Researcher: A phenylalanine on a loop sits at the heart of this site, ringed by antibody side chains. The target is a bacterial MIP18 family-like domain-containing protein, and the binder is an antibody Fv.

Target: MTDQTATSPDTGAHAAPPPAAPEAPAFDPMARAKELAILDALRTVVDPEIGMNVVELALIKQIITGPDQTEVKMILTTPFCPYAGSMIQQIKEATEEVVGHDVKVTLLAERWDPRDAGLMW

Starting binder: VH: QVQLQQSGPRLVRPSQTLSLTCAISGDSDPDLLYFWSWIRQSPSRGLEWLGRTDFLDPSDNDYAVSVKSRITVNPDTSRNQFTLQLNSVTPEDTALYYCARIVITVEAITVDYWGQGTLVTVSS VL: QSALTQPASVSGSPGQSITISCTGTSSDVASLAYLSWYQQHPDKAPKVLLYDVSKRASGVSSRFSGSKSGNTASLTISGLQAEDQADYHCSSIARSRELVFGGGTKLTVL

Computed backbone of the complex, before any changes:
């Protein structure tokens, strides 16, 4: 009973959007389902230094899907990590298994905050 | 394009503090992750990474275990520069000191820019 | 004393190929994580040649190539030229999270 495609129009109850104006396409259930399947697959990828998966650690910052291209934007818990290459390759491969095409993984300049993972520091 | 320009004294007496400054000019890609480091070079030990700092979070500095008790690397955002302080120097600290930018990507942790080098002699 | 071991020197004649090895001799560096190579001419700062074992930095000639097998990486210079005479250093990220350089190799072009 949830066939409401326009649940609440943006009425100008106003958050100023940050940058750019545009848009990601309007809500697309197929893209969202794909994003969720990617996140589920990424729960199998464990940070070897902390022993928690990369989704629990809030290391996955953005997933951008398209019909023949996908990008995963992520951060690391620590800089100068000798295991980062292996972990990044596992992220790429797990995502490729879901989407069926080559996946680009991008490391962001943002620093990890353990509180985003529910860890007290 | 980035340029690293070093300054500081070339002669330091034993037991004193070696202090060097690295001024950064040019533009860095804001989408990439960088760390700012000091690396020294001597005939007996070759290239040695000493430590790094991050302008975004200076509390996350890290140092080579061989100097960790004596070293501080500090960013100075207002002057777009960073410094090395190495305390309690001995003649074994005589070396050519470089400041450096380390770029971190999914594929690389590499030094992509080096300062011009400062030969520091520790002698009476 | 570096945990990344390089030969102290290597020589070759113009037009030949030479190989410089870099071996991780301790468990701290044996994986050769983020393995890079630098070229350093006399009185100059080092300059990155290769990163990720085999990928060339911008502007680096295809005469420079890299490979890795087990705990040993190799830099190969083909078509040796006089201007290749320099010191060559490898680097890796140790398990201790330090950036570690090899001891360096002096290449002489005869």
């Amino acid at each position: 009973m949830t066939d409401q495609t326009a649940t609440s129009p943006d009425t100008g109850a106003h958050a100023a959007p940050p940058p750019a104006a545009p848009e990601a396409p309007a809500f697309d259930p197929m893209a969202r389902a794909k994003e969720l399947a990617i996140l589920d697959a990424l729960r199998t990828v464990v940070d070897p230094e902390i022993g928690m998966n990369v989704v629990e650690l809030a290391l996955i910052k953005q997933i951008i899907t398209g019909p023949d291209q996908t990008e995963v934007k992520m951060i690391l818990t620590t800089p100068f990590c000798p295991y980062a290459g292996s972990m990044i390759q596992q992220i790429k491969e797990a995502t490729e298994e879901v989407v069926g095409h080559d996946v680009k993984v991008t490391l962001l300049a943002e620093r990890w905050d353990p509180r985003d993972a529910g860890l007290m520091w | 394009q980035v340029q690293l320009q070093q300054s500081g004294p070339r002669l330091v007496r034993p037991s004193q503090t070696l202090s060097l400054t690295c001024a950064i000019s040019g533009d860095s890609d804001p989408d990439l992750l960088y760390f700012w480091s000091w690396i020294r070079q001597s005939p007996s030990r070759g290239l040695e990474w000493l430590g790094r700092t991050d302008f975004l979070d200076p509390s996350d500095n890290d140092y080579a275990v061989s100097v960790k008790s004596r070293i501080t690397v500090n960013p100075d955002t207002s002057r777009n520069q960073f410094t090395l302080q190495l305390n309690s120097v001995t003649p074994e600290d005589t070396a050519l000191y470089y400041c450096a930018r380390i770029v971190i990507t999914v594929e690389a942790i590499t030094v992509d820019y080096w300062g011009q080098g400062t030969l520091v002699t520790v002698s009476s | 004393q570096s945990a990344l071991t390089q030969p102290a020197s290597v020589s070759g004649s113009p037009g030949q190929s030479i190989t410089i090895s870099c071996t991780g001799t301790s468990s701290d560096v044996a994986s050769l994580a983020y393995l890079s190579w630098y070229q350093q001419h006399p009185d100059k700062a080092p300059k990155v040649l290769l990163y990720d074992v085999s990928k060339r930095a911008s502007g680096v000639s295809s005469r420079f190539s890299g490979s890795k097998s087990g705990n040993t990486a190799s830099l190969t210079i083909s078509g040796l030229q006089a201007e290749d005479q320099a010191d060559y250093h490898c680097s890796s990220i140790a398990r201790s999270r330090e950036l570690v350089f090899g001891g360096g190799t002096k290449l002489t072009v005869l």

Modeller: Every structure and every effect on binding here is a computed prediction, not a measurement. HC and LC mark the binder's heavy and light chains, numbered sequentially rather than by an antibody scheme.

That phenylalanine, target Phe80, starts out surrounded by HC Phe35, Trp49, Arg52, Ile102, Ile104 and Ile109, with LC Ile93 and Arg97. HC Val106 covers a separate patch around target Ile88. Salt bridges join HC Asp54 to target Arg111 and LC Arg97 to target Glu49.

Researcher: In the first round, is HC I104V a predicted improvement or a regression?

Modeller: A predicted improvement, and it is carried forward. This CDR-H3 position still rests against target Phe80, with one carbon fewer. Elsewhere, HC Leu56 picks up a contact with target Arg111 while HC Phe35 lets go of it. The smaller side chain may let the loops settle more comfortably.

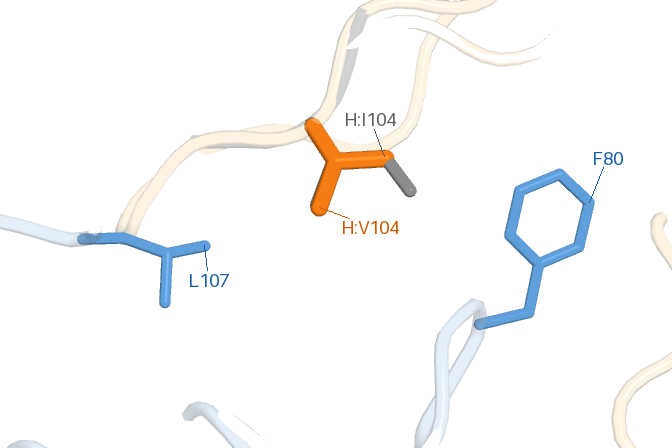
HC I104V beside target Phe80 and Leu107, with the old binder laid onto the new pose, the old side chain gray, the new one orange and target residues blue. Here and below, any dashes link polar atoms that lie close in one sampled model; the text goes by what most predictions agree on, which may be fewer bonds.

Researcher: With HC V106P, is the binder expected to hold on as well as before?

Modeller: No, it is predicted to hold on far less well, so valine stays. In CDR-H3, valine touches target Ile88, Val105, Thr106 and Leu107. Proline keeps only Ile88 and Leu107, and HC Leu56 leaves target Arg111. Proline's ring restricts the backbone, which probably spoils the loop's fit to this largely hydrophobic patch.

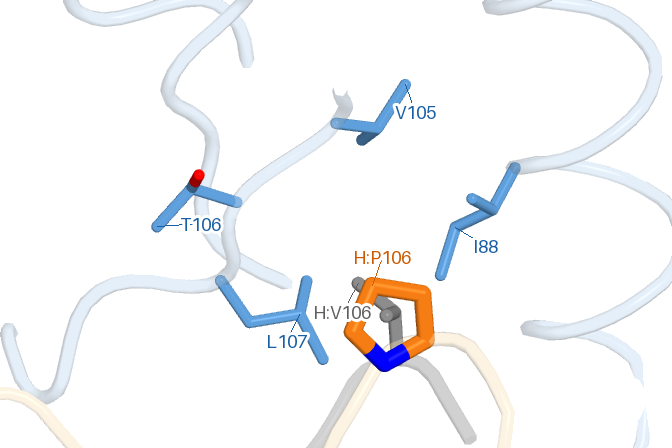
HC V106P with target Ile88, Val105, Thr106 and Leu107.

Researcher: What does LC R95S do to predicted affinity?

Modeller: It leaves it about the same, and the replacement is not kept. Arginine in CDR-L3 lies against target Tyr83, whereas serine only grazes target Pro82 and Tyr83. That arginine contact apparently contributes little.

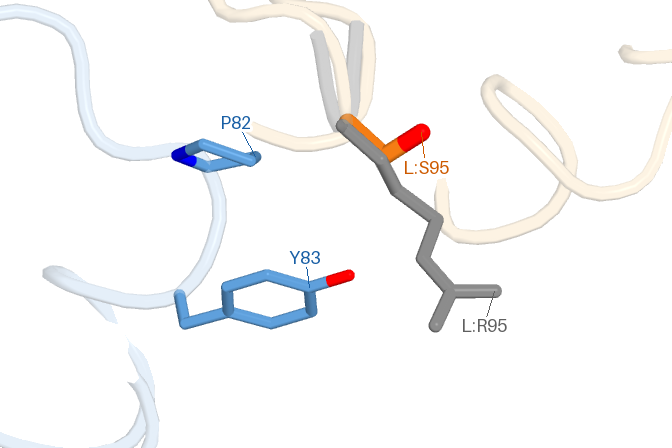
LC R95S with target Pro82 and Tyr83.

Researcher: Is HC D29A tolerated without loss of modelled affinity?

Modeller: No, modelled affinity drops, so aspartate stays. Neither residue at this CDR-H1 position makes lasting contact with the target, yet the pose shifts. HC Phe35 replaces HC Leu56 against target Arg111, and HC Val106 loses target Val105. Aspartate may help shape its loop, which would make the effect indirect.

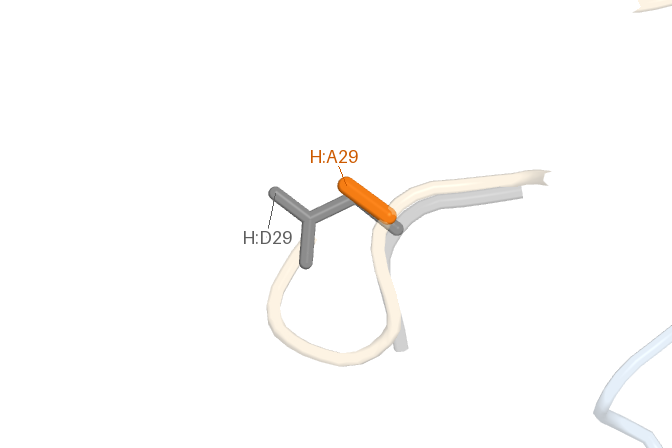
HC D29A, with the old binder laid onto the new pose and no target residue near enough to draw.

Researcher: Good or bad for predicted binding: HC D27H?

Modeller: Neither, and the best design so far stands. This position is also in CDR-H1, and neither aspartate nor histidine engages the target consistently, so there is little at the interface to gain or lose.

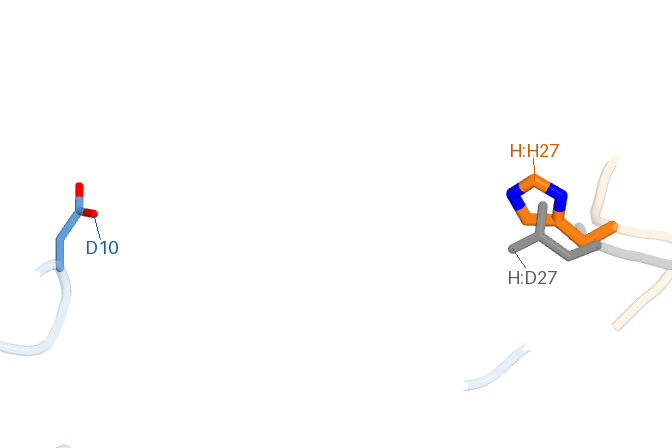
HC D27H with target Asp10.

Researcher: Is HC R52V expected to enhance or reduce affinity?

Modeller: It is expected to reduce it, and arginine is retained. From CDR-H2, arginine spans target Pro79 and Phe80, while valine reaches only Phe80. HC Val104 also loses target Phe80, and HC Leu56 loses target Arg111. A new salt bridge from HC Asp60 to target Arg111 does not make up the difference. Arginine's long side chain seems useful here as a packing surface.

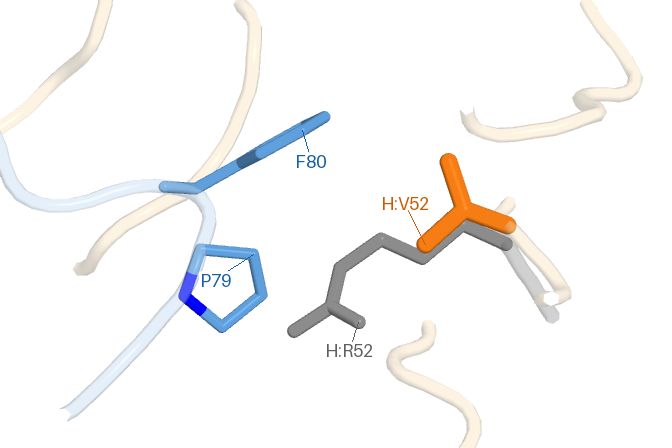
HC R52V with target Pro79 and Phe80.

Researcher: Against the best design so far, is HC V106Y an improvement or a regression?

Modeller: A large predicted regression, so it is dropped. Valine fits against target Ile88 and the stretch from Val105 to Leu107, but with tyrosine the binder cannot be placed reliably. The ring may be too bulky, though there are no trustworthy new contacts to confirm that.

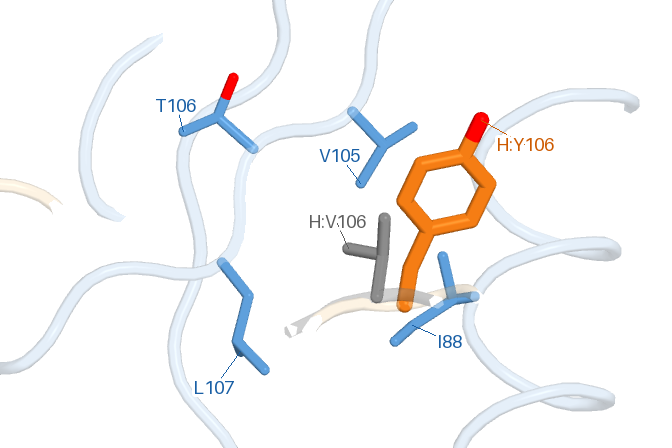
HC V106Y with target Ile88, Val105, Thr106 and Leu107.

Researcher: Does the HC V106M variant hold onto the target as well as before?

Modeller: No, its computed hold is weaker, and valine again stays. Methionine keeps target Ile88, Val105 and Thr106 but loses Leu107. Its flexibility may explain why it costs less than proline or tyrosine. Together, the three suggest that the patch prefers valine's compact, branched shape, and that being hydrophobic is not enough.

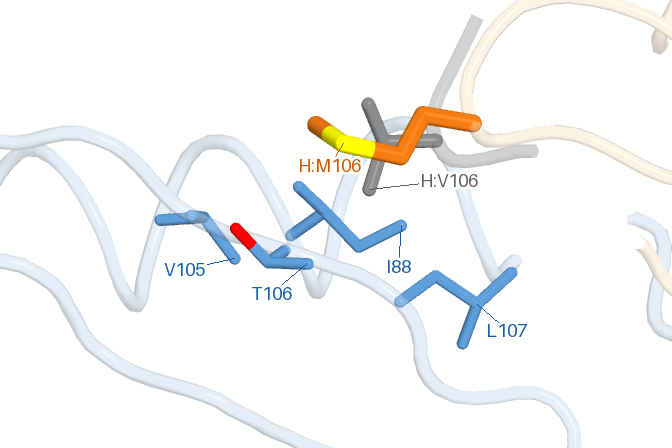
HC V106M with target Ile88, Val105, Thr106 and Leu107.

Researcher: What does HC L56E do to affinity?

Modeller: It raises predicted affinity and joins HC I104V in the best design so far. Both leucine and glutamate at this CDR-H2 position lie against target Arg111. A negative side chain plausibly suits that positive neighbour better, although no salt bridge is modelled between them.

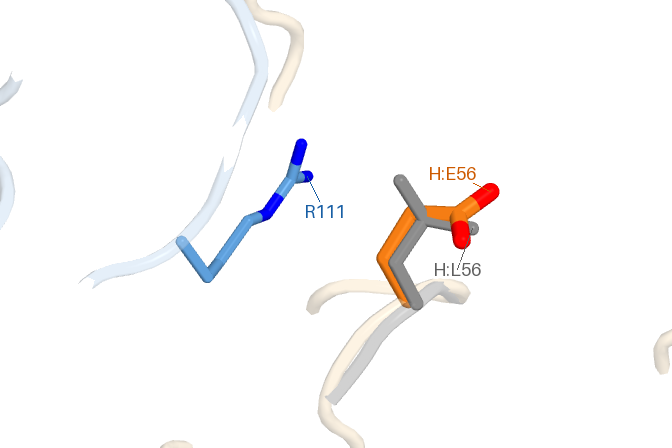
HC L56E with target Arg111.

Researcher: Is LC R97K tolerated without loss of affinity?

Modeller: Yes, with predicted affinity essentially unchanged, though it is not adopted. Lysine preserves this CDR-L3 position's salt bridge to target Glu49 and its contact with target Thr78, but gives up target Phe80. The positive charge may matter more than which residue supplies it.

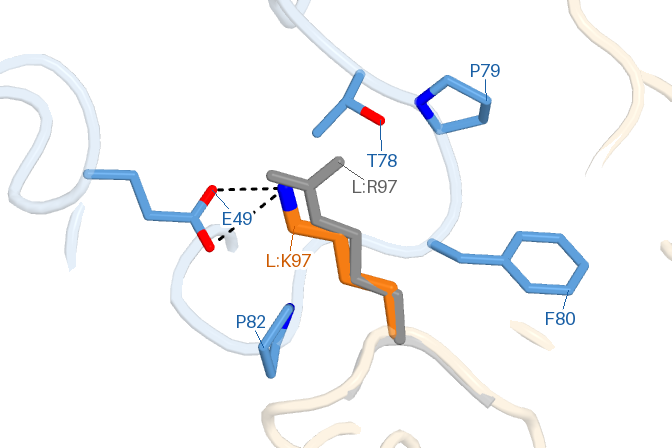
LC R97K with target Glu49, Thr78, Pro79, Phe80 and Pro82.

Researcher: Good or bad for binding in this round: HC D31E+V104Q?

Modeller: Good, by the prediction, and both are carried forward. In CDR-H1, HC Glu31 only brushes target Leu107 and Ala109, as aspartate does. At HC position 104, glutamine trades valine's packing against target Phe80 for a hydrogen bond to that residue's backbone. HC Asp60 also gains contact with target Pro79. The hydrogen bond is an attractive explanation, but the replacements arrive together, so neither can take the credit alone.

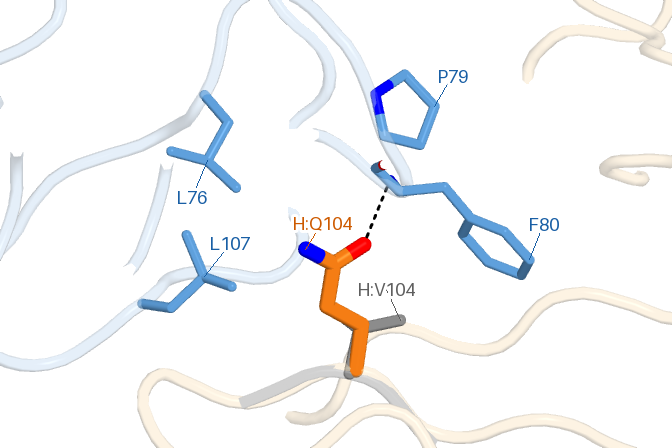
HC V104Q with target Leu76, Pro79, Phe80 and Leu107.

Researcher: Is LC A94V expected to be affinity-enhancing or affinity-reducing?

Modeller: It is expected to be neither, so alanine remains. Either residue at this CDR-L3 position makes only glancing contact with target Pro82, and the extra bulk finds no new partner.

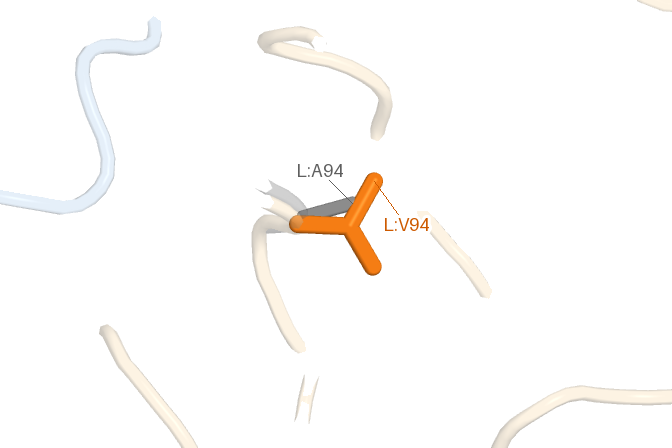
LC A94V, with no target residue near enough to draw.

Researcher: Is HC R52P an improvement or a regression for binding?

Modeller: A predicted regression, and it is set aside. Arginine's contacts with target Pro79 and Phe80 disappear, and proline makes no stable ones. HC Thr53 now meets target Phe80, but HC Leu33 and Glu56 lose target Arg111, and HC Asp60 loses target Pro79. As with valine, a short side chain here seems both to lack reach and to unsettle its neighbours.

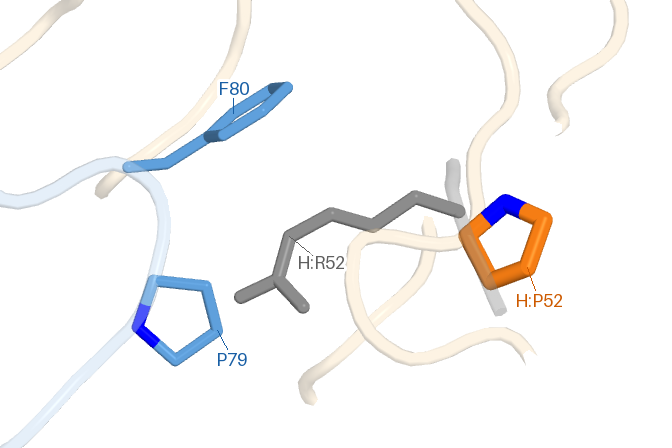
HC R52P with target Pro79 and Phe80.

Researcher: With HC L32F+T105I, does the binder hold on as well as before?

Modeller: No, its predicted hold is far weaker, and neither replacement is kept. Before and after, HC position 32 in CDR-H1 only skims target Ala109, and HC position 105 in CDR-H3 only skims target Leu107. The pose shifts, however, and HC Val106 loses target Val105. Added bulk might disturb the loops, but the contacts do not explain so large a drop or show which replacement causes it.

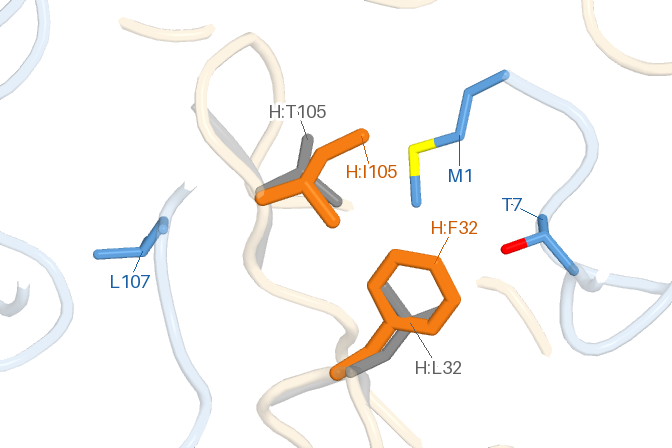
HC L32F+T105I with target Met1, Thr7 and Leu107, the old binder laid onto the new pose.

Researcher: Which design comes out best overall?

Modeller: The one carrying HC D31E+L56E+I104Q relative to the start, with position 104 reached by way of valine. Its predicted binding is far better than the starting design's, and its interface is modelled with confidence.

Final binder: VH: QVQLQQSGPRLVRPSQTLSLTCAISGDSDPELLYFWSWIRQSPSRGLEWLGRTDFEDPSDNDYAVSVKSRITVNPDTSRNQFTLQLNSVTPEDTALYYCARIVQTVEAITVDYWGQGTLVTVSS VL: QSALTQPASVSGSPGQSITISCTGTSSDVASLAYLSWYQQHPDKAPKVLLYDVSKRASGVSSRFSGSKSGNTASLTISGLQAEDQADYHCSSIARSRELVFGGGTKLTVL

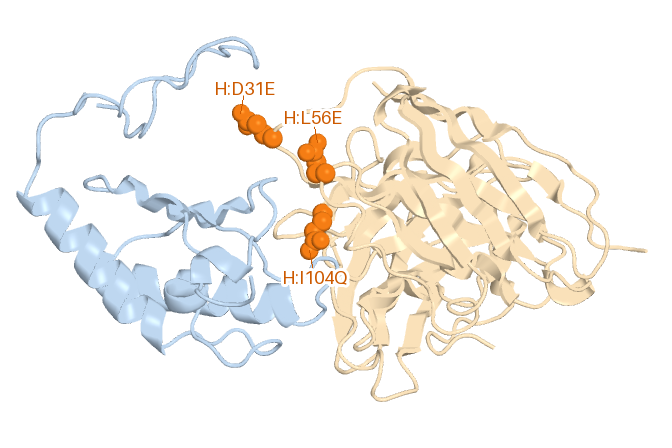
The whole final complex, with the target pale blue, the binder pale orange and side chains that differ from the start as orange spheres.

Researcher: So what does this target want from a binder?

Modeller: The predictions favor enclosing target Phe80 with aromatic and aliphatic side chains, here HC Phe35, Trp49, Ile102 and Ile109 and LC Ile93, while the long HC Arg52 spans target Pro79 and Phe80. At HC 104, valine is preferred to isoleucine, and glutamine bonded to the target backbone does better still, at least alongside HC Glu31. The patch around target Ile88 favors a compact valine at HC 106. LC Tyr34 adds a hydrogen bond to the backbone of target Gly85, though no round tests it.

Around that core, they favor complementary charges: acidic HC Asp54 and Glu56 by target Arg111, and arginine or lysine at LC 97 for target Glu49. They argue against valine or proline at HC 52, proline or larger side chains at HC 106, and enlarging HC 32 and 105 together. They also favor keeping HC Asp29 over alanine, even though it has no steady contact with the target.